Biochemist: The target is an Actinomyces protein containing an alanyl-tRNA synthetase class IIc N-terminal domain. Here is its sequence, possibly just one domain: MNAKDLPPTDLLYNDDPYAAECEASVIAASGDDLVLDRTVFYPEGGGQAADSGTLNGIPVHRLERVTISERSTPEGIPIPLESTVVHTVPDHGLVAGDRAHLVLDWERSRSPAAGLTCGA

The starting design is a 73-residue minibinder: QTRKEKFKLFEELMEKAKDEFPELGLDPEEFNTKYKKKFRRVFISFLHENPKYFKKFTAKEFVKMFKIVKENQ

Structure prediction before any mutation:
Amino acid sequence: MNAKDLPPTDLLYNDDPYAAECEASVIAASGDDLVLDRTVFYPEGGGQAADSGTLNGIPVHRLERVTISERSTPEGIPIPLESTVVHTVPDHGLVAGDRAHLVLDWERSRSPAAGLTCGA
Amino acid sequence: QTRKEKFKLFEELMEKAKDEFPELGLDPEEFNTKYKKKFRRVFISFLHENPKYFKKFTAKEFVKMFKIVKENQ
Repeated sequence: MNAKDLPPTDLLYNDDPYAAECEASVIAASGDDLVLDRTVFYPEGGGQAADSGTLNGIPVHRLERVTISERSTPEGIPIPLESTVVHTVPDHGLVAGDRAHLVLDWERSRSPAAGLTCGA
Repeated sequence: QTRKEKFKLFEELMEKAKDEFPELGLDPEEFNTKYKKKFRRVFISFLHENPKYFKKFTAKEFVKMFKIVKENQ
């Protein structure tokens, strides 16, 4: 599967910092790898670990972000314009066109919707 | 940095740039309906890949990013 040839994924974590759950459609499936039309899972990047959670109750093994298009500033800094996320989910049993239910694990994620209480 | 902190920085830079860079304020209704959502998505993704910019990103750089997003929409 060449993820760069697929439509971009709606990265719901970029729209709503509290998005913890969603329904998605499978765009492509290859072995344990899935590309979805949307996701709540933040992939690894910039030295930060990816989110944790489940897809149809199955723990997500890996989240890889694939940049589809980008433009660089004159200084050479890449600006990601469109991306997709490859979800590795062992034995998911899904094919393109199927529906999937994604649930974020806030206790294990690096970017929780509710911040820790400051003070007291 | 947290997701919430990245969204807050976006809104802070929006306010600062709006007063100093008319490209963001020329038609607020058009900006809010056509460009803001995609621009925010790009900004948040950029900070995720480049966390060192979280406290160093300027209003001038913010406007440059918007111009790139607008040109590629």

What does the site look like?

Structural biologist: The binder's first two helices meet a polar stretch of the target, from Asp10 to Pro17, and a loop around Tyr42. Its second and third helices cover the target's hydrophobic Ile77, Ile79, Pro80 and Leu81. All the structures and binding effects we discuss are computed, not measured.

Biochemist: We compare each variant with the parent, the best design so far. Binder Ile44 touches target Asn14, while binder His48 meets target Tyr42, Gly45 and the Pro43 backbone. Would you estimate that I44Y+H48S strengthens, weakens or preserves binding?

Structural biologist: Preserves it, by this estimate. The tyrosine still rests on Asn14, and the serine hydrogen-bonds to target Tyr42 and, backbone to backbone, Gly46. Those bonds may offset the lost histidine contacts. Only improvements are carried forward, so the parent stays.

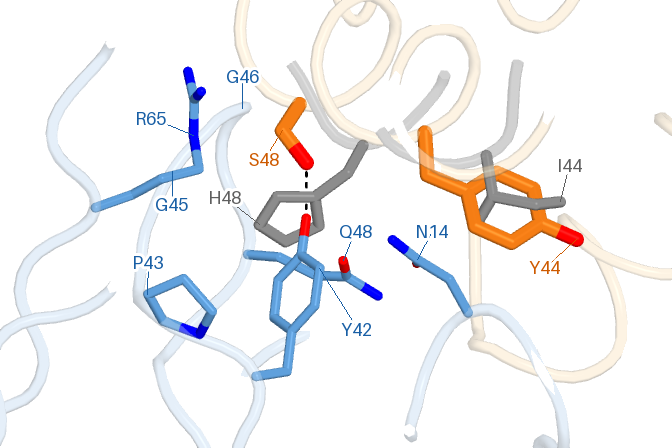
I44Y+H48S near target Asn14, Tyr42 and Gly46, with old side chains gray, new ones orange and target residues blue. Dashes in these pictures mark polar contacts in a single prediction; the text counts only contacts that most of the models share.

Biochemist: Any binding benefit from H48Q, replacing that same histidine against the target's Tyr42 loop?

Structural biologist: No predicted benefit, no harm. Glutamine keeps the hydrogen bond to the target's Pro43 backbone and adds one to Arg65. Its amide probably stands in for the polar histidine ring.

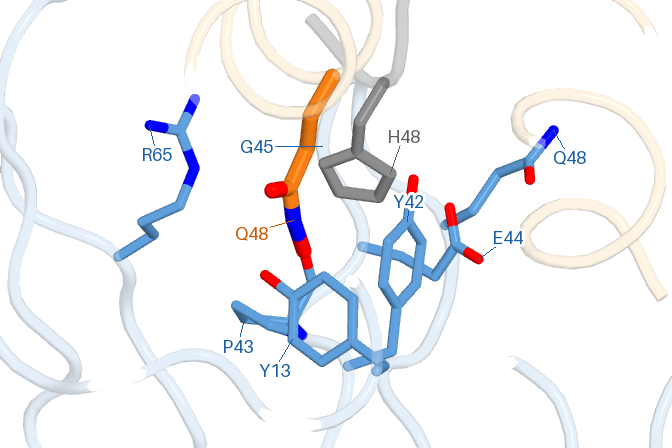
H48Q beside target Tyr42, Pro43 and Arg65.

Biochemist: Binder Lys37 only grazes target Asp15. What is the expected affinity change for K37R?

Structural biologist: None to speak of. Arginine keeps the positive charge but merely brushes target Asp10 and Asp15, apparently too loosely to matter.

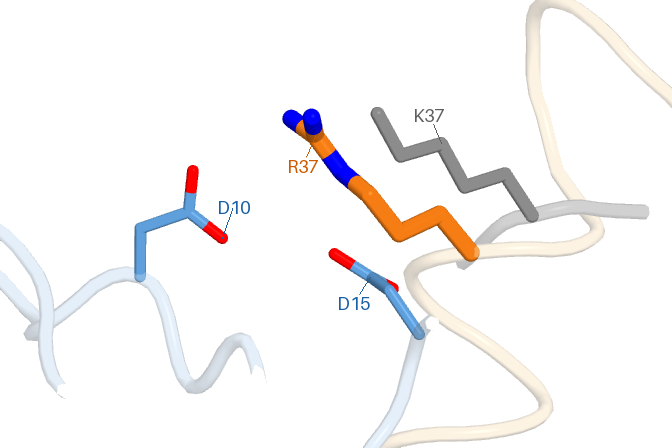
K37R with target Asp10 and Asp15.

Biochemist: Binder Glu49 forms a salt bridge with target Arg65. Is E49K neutral as far as binding goes?

Structural biologist: Yes, neutral in the prediction. Lysine finds other target partners, a salt bridge with Glu70 and a hydrogen bond with Thr67. Having both charges within reach may explain why the reversal is tolerated.

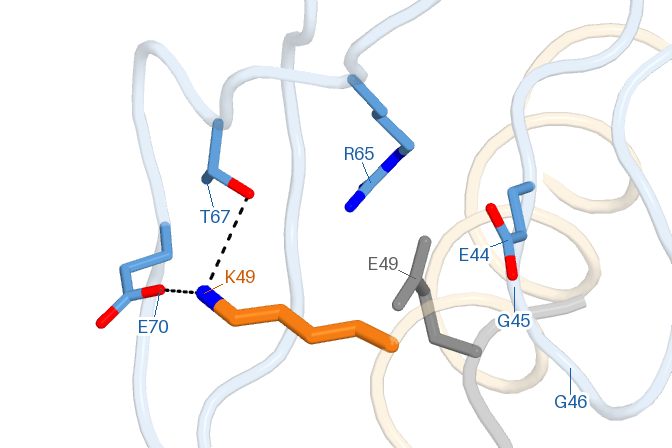
E49K among target Arg65, Thr67 and Glu70.

Biochemist: Binder Ser45, in the second helix, hydrogen-bonds to target Asn14. Does S45T strengthen, weaken or preserve binding?

Structural biologist: Strengthens, by this estimate. Threonine retains that bond and also presses against target Arg65 and Pro80. Its extra methyl group likely fills spare room while the hydroxyl keeps its partner. This variant becomes the parent.

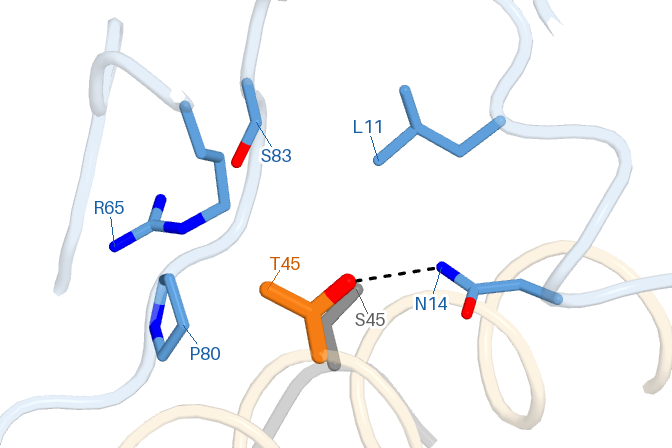
S45T with target Asn14, Arg65 and Pro80.

Biochemist: Binder Phe7 lies along target Asn14 through Pro17, and binder His48 bonds to target Tyr42 and Pro43. Any benefit from F7H+H48F?

Structural biologist: Neither benefit nor harm is predicted. The new histidine bonds to the target's Tyr13 backbone, while the new phenylalanine lies against target Tyr13 and Tyr42 without the old hydrogen bonds. Gains and losses may cancel.

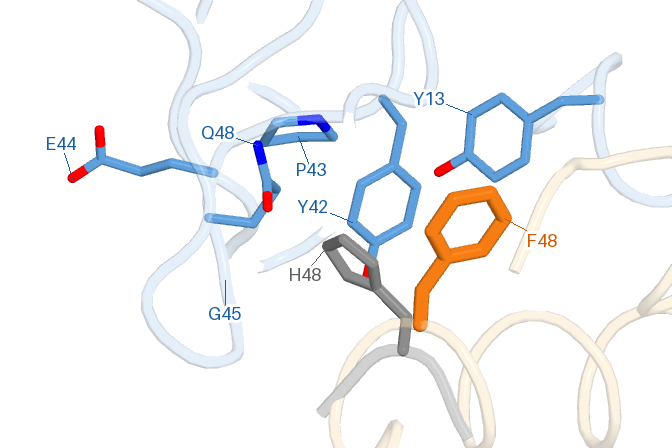
H48F beside target Tyr13, Tyr42 and Pro43.

Biochemist: Binder Val42 sits against target Leu81. What affinity change is expected for V42A?

Structural biologist: A predicted decrease, so valine stays. Alanine loses Leu81 and scarcely reaches target Ile79 and Pro80. A lone methyl group is probably too small to cover this hydrophobic patch.

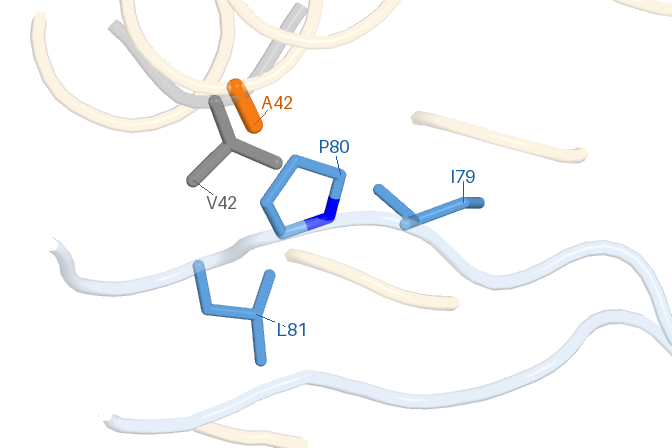
V42A with target Ile79, Pro80 and Leu81.

Biochemist: Binder Arg3 pairs with target Asp51, touches Pro17 and Tyr42, and bonds to the Val40 backbone. Is R3K+F7Y, which also replaces the ring along target Asn14 through Pro17, neutral?

Structural biologist: Yes, computed as neutral. Lysine keeps Asp51 and Tyr42, while the new tyrosine retains only Pro17. Salt bridges from binder Lys38 and Arg40 to target Glu82 and Asp15, respectively, appear and may compensate.

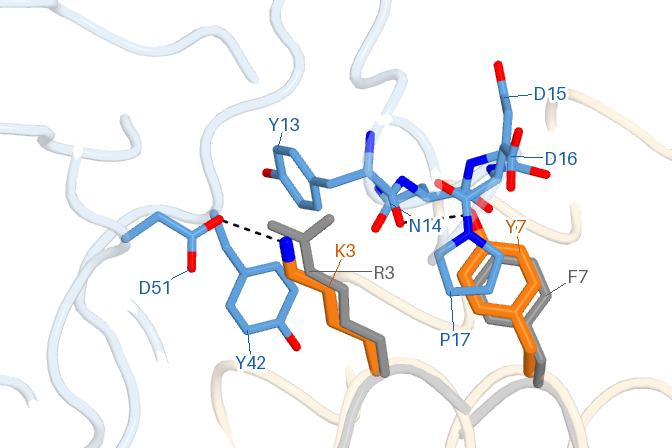
R3K+F7Y near target Pro17, Tyr42 and Asp51.

Biochemist: In the third helix, binder Met65 contacts target Ile79. What is your best estimate for M65V?

Structural biologist: Binding is preserved, by this estimate. Valine still reaches Ile79, so a shorter hydrophobic side chain seems sufficient.

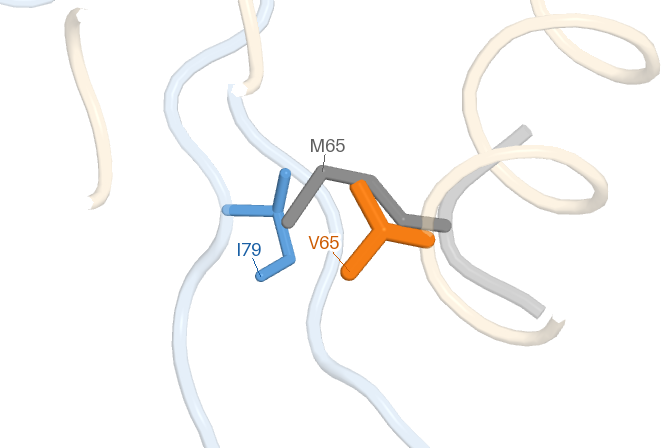
M65V next to target Ile79.

Biochemist: Binder Lys6 hydrogen-bonds to target Tyr42, and binder Phe7 covers target Asn14 through Pro17. Any benefit from K6M+F7R?

Structural biologist: None predicted, and no harm. Methionine leans on Tyr42, while arginine keeps Pro17 and bonds to the target backbone at Asn14 and Asp15. One position trades hydrogen bonding for packing and the other does the reverse, perhaps evenly.

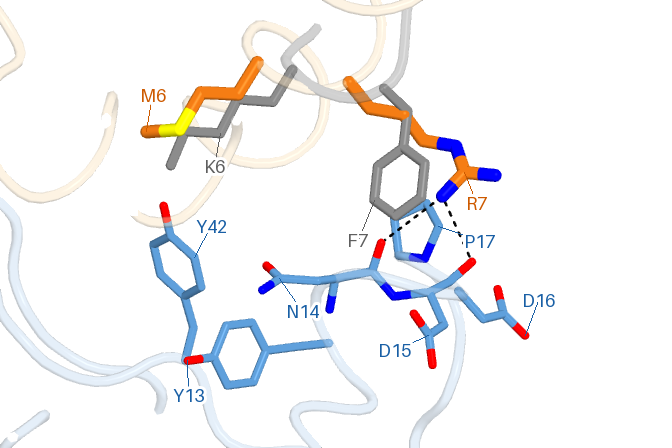
K6M+F7R with target Asn14, Asp15, Pro17 and Tyr42.

Biochemist: What about the expected affinity of K6R+E49D? The old lysine bonds to target Tyr42, and the glutamate both lies against and pairs with target Arg65.

Structural biologist: A decrease is expected, so the variant is dropped. Arginine bonds to target Tyr42 and Gln48. The shorter aspartate keeps the salt bridge but loses the packing on Arg65. That could be the cost, but E49K gives up the same packing harmlessly, and neither replacement here is tested alone.

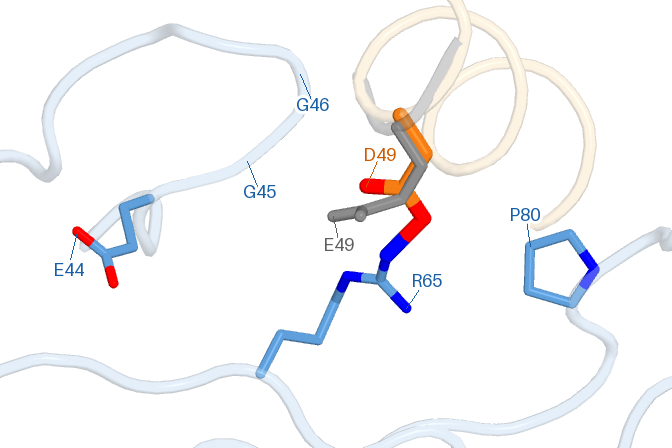
E49D beside target Arg65 and Pro80.

Biochemist: Binder Ile68 touches target Arg71, Thr73 and Leu81. Is I68L a neutral change?

Structural biologist: Yes, neutral as modelled. Leucine keeps only Thr73, which suggests that this position's other contacts contribute little.

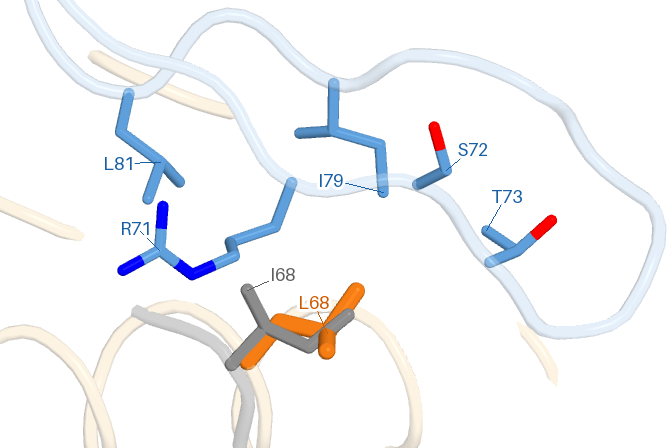
I68L with target Arg71, Thr73 and Leu81.

Biochemist: Binder Ile44 rests on target Asn14. Would I44L strengthen, weaken or preserve binding?

Structural biologist: Strengthens it greatly, by this estimate, and it joins S45T in the parent. Leucine touches the same Asn14 and a few contacts elsewhere disappear, so the contacts don't explain the gain. Leucine generally suits a helix better than beta-branched isoleucine and may fit more comfortably, but that is conjecture.

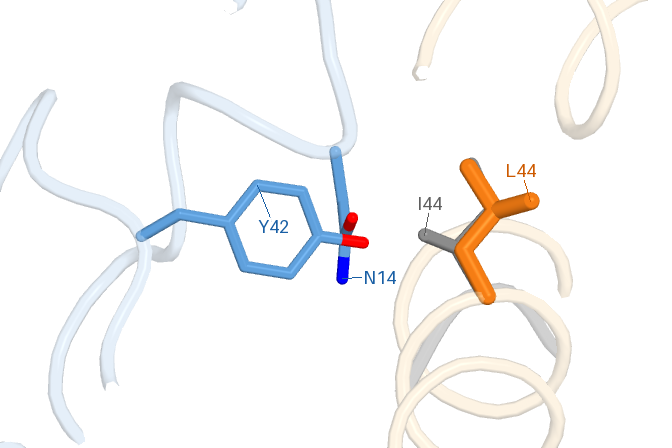
I44L near target Asn14 and Tyr42.

Biochemist: Binder Val69 hardly reaches target Leu81. Any binding benefit from V69M?

Structural biologist: No benefit and no harm, in the prediction. The longer methionine does settle on Leu81, but the cost of ordering a flexible side chain may absorb the gain.

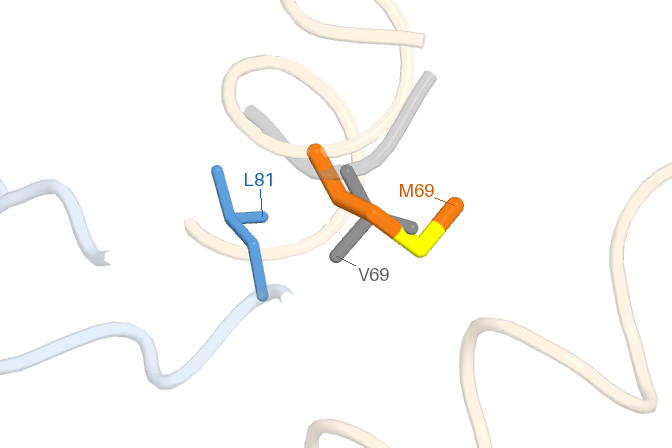
V69M beside target Leu81.

Biochemist: Binder Arg41 forms salt bridges with target Asp10 and Asp15 and contacts Asn14. Binder His48 sits on the target's Tyr42 loop. What affinity change do you expect for R41Q+H48Q?

Structural biologist: A predicted increase, and both replacements enter the parent. Binder Gln41 hydrogen-bonds to both aspartates and the target's Leu11 backbone, and nestles against Leu11 and Asn14. Binder Gln48 keeps target Tyr42, Pro43 and Gly45. Since H48Q alone is neutral in the starting design, the network around Gln41 is a plausible cause, though no variant isolates it.

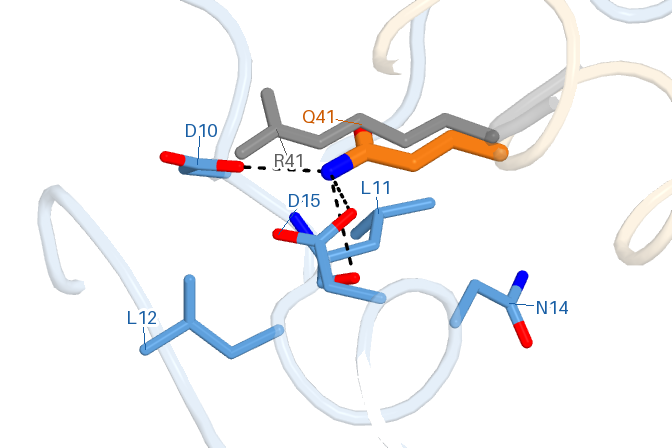
R41Q among target Asp10, Leu11, Asn14 and Asp15.

Biochemist: Binder Phe7 now touches target Asn14, Asp15 and Pro17. Is F7R neutral by itself?

Structural biologist: Yes, predicted neutral. Arginine again bonds to the Asn14 and Asp15 backbone and lies on Pro17, apparently a fair exchange for the ring.

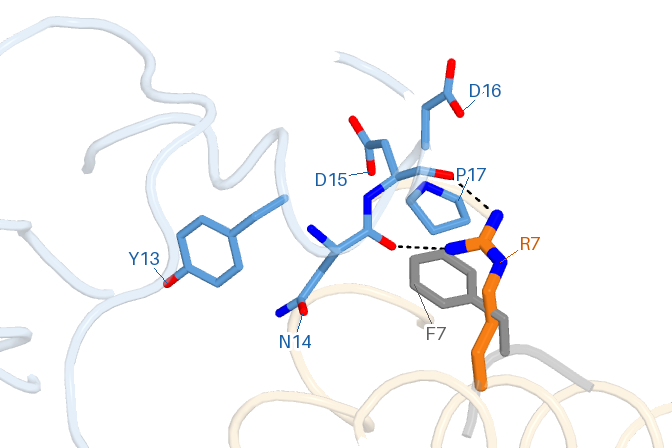
F7R with target Asn14, Asp15 and Pro17.

Biochemist: Binder Gln1 makes only glancing contact with target Gln48. What is your estimate for Q1P?

Structural biologist: It preserves binding, by this estimate. The proline backbone hydrogen-bonds to that glutamine, but a bond at a presumably mobile chain end may be worth little.

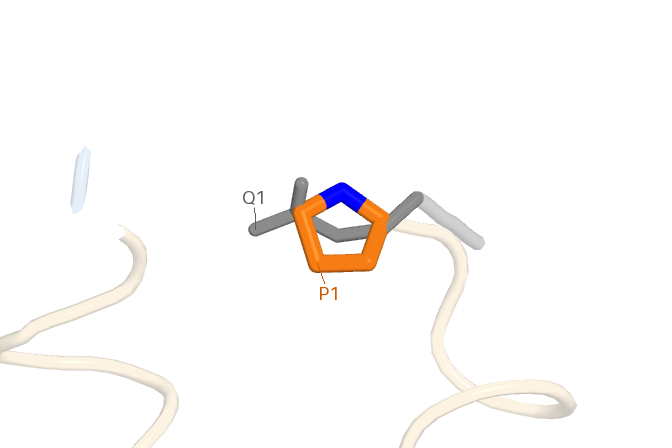
Q1P, with no target residue close enough to be drawn.

Biochemist: Binder Ala59 has no lasting target contact, and binder Lys64 pairs with target Glu75. Any benefit from A59L+K64E?

Structural biologist: No computed benefit, no harm. Leucine finds no stable partner either, and glutamate loses the salt bridge, just skimming target Thr73 through Glu75. That bridge may be weak because it is exposed to water, or a new contact between binder Glu61 and target Ile77 may compensate.

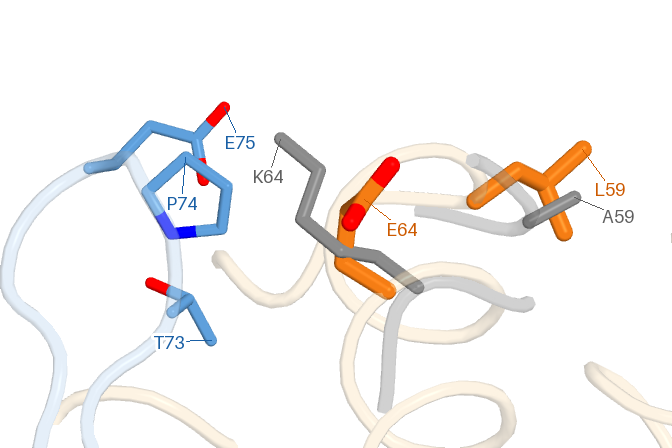
A59L+K64E with target Thr73, Pro74 and Glu75.

Biochemist: Binder Arg3 meets target Tyr42 and the Tyr13 backbone, close to the like-charged Arg110. Binder Gln48 contacts target Tyr42, Pro43 and Gly45. What is the expected affinity change for R3L+Q48R?

Structural biologist: None to speak of is predicted. Leucine removes the like-charge pairing and rests on target Tyr13, Pro17 and Tyr42. The new arginine adds hydrogen bonds to target Gly46, Gln48 and Ala49. The cost of stripping water from these polar groups may cancel the gains, and the parent stays.

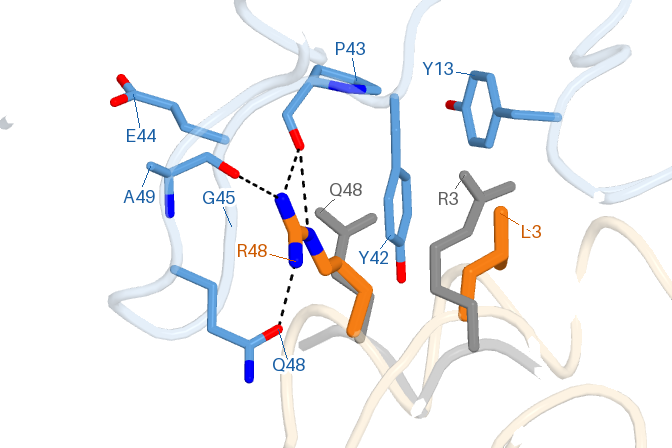
R3L+Q48R near target Tyr13, Tyr42, Gln48 and Ala49.

Biochemist: Which design is best overall?

Structural biologist: The one carrying R41Q+I44L+S45T+H48Q, all in the second helix. It is predicted to bind far better than the starting design, and its interface is modelled with confidence: QTRKEKFKLFEELMEKAKDEFPELGLDPEEFNTKYKKKFRQVFLTFLQENPKYFKKFTAKEFVKMFKIVKENQ

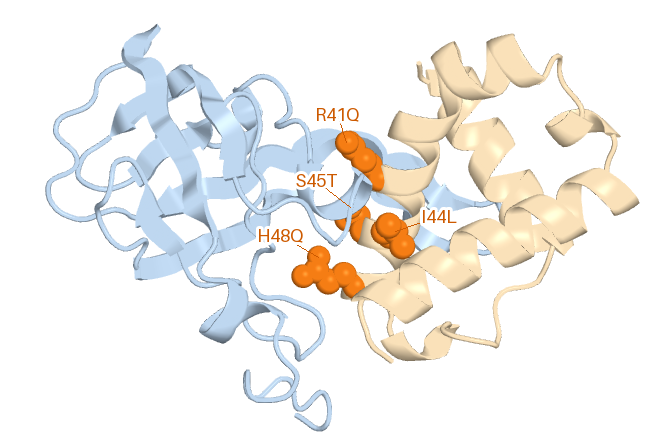
The final complex, with the target pale blue, the binder pale orange and side chains that differ from the start as orange spheres.

Biochemist: So what does this target want from a binder?

Structural biologist: The predictions favor a second helix fitted closely around target Asn14. On the binder, that means leucine at 44 and threonine at 45, which offers both a hydroxyl and a methyl group. They also favor glutamines at 41 and 48 as a pair, the first bonding to the target's Asp10 and Asp15, the second to its Tyr42 loop.

The target's hydrophobic strand, Ile77 through Leu81, stays covered by binder Val42, Phe46, Met65 and Ile68, although Phe46 is never varied. The predictions argue against shrinking binder Val42 to alanine and against combining K6R with E49D. Binder positions 3, 7 and 48 accept quite different side chains, and the third helix tolerates the replacements tried, but extra contacts in those places do not by themselves improve predicted binding.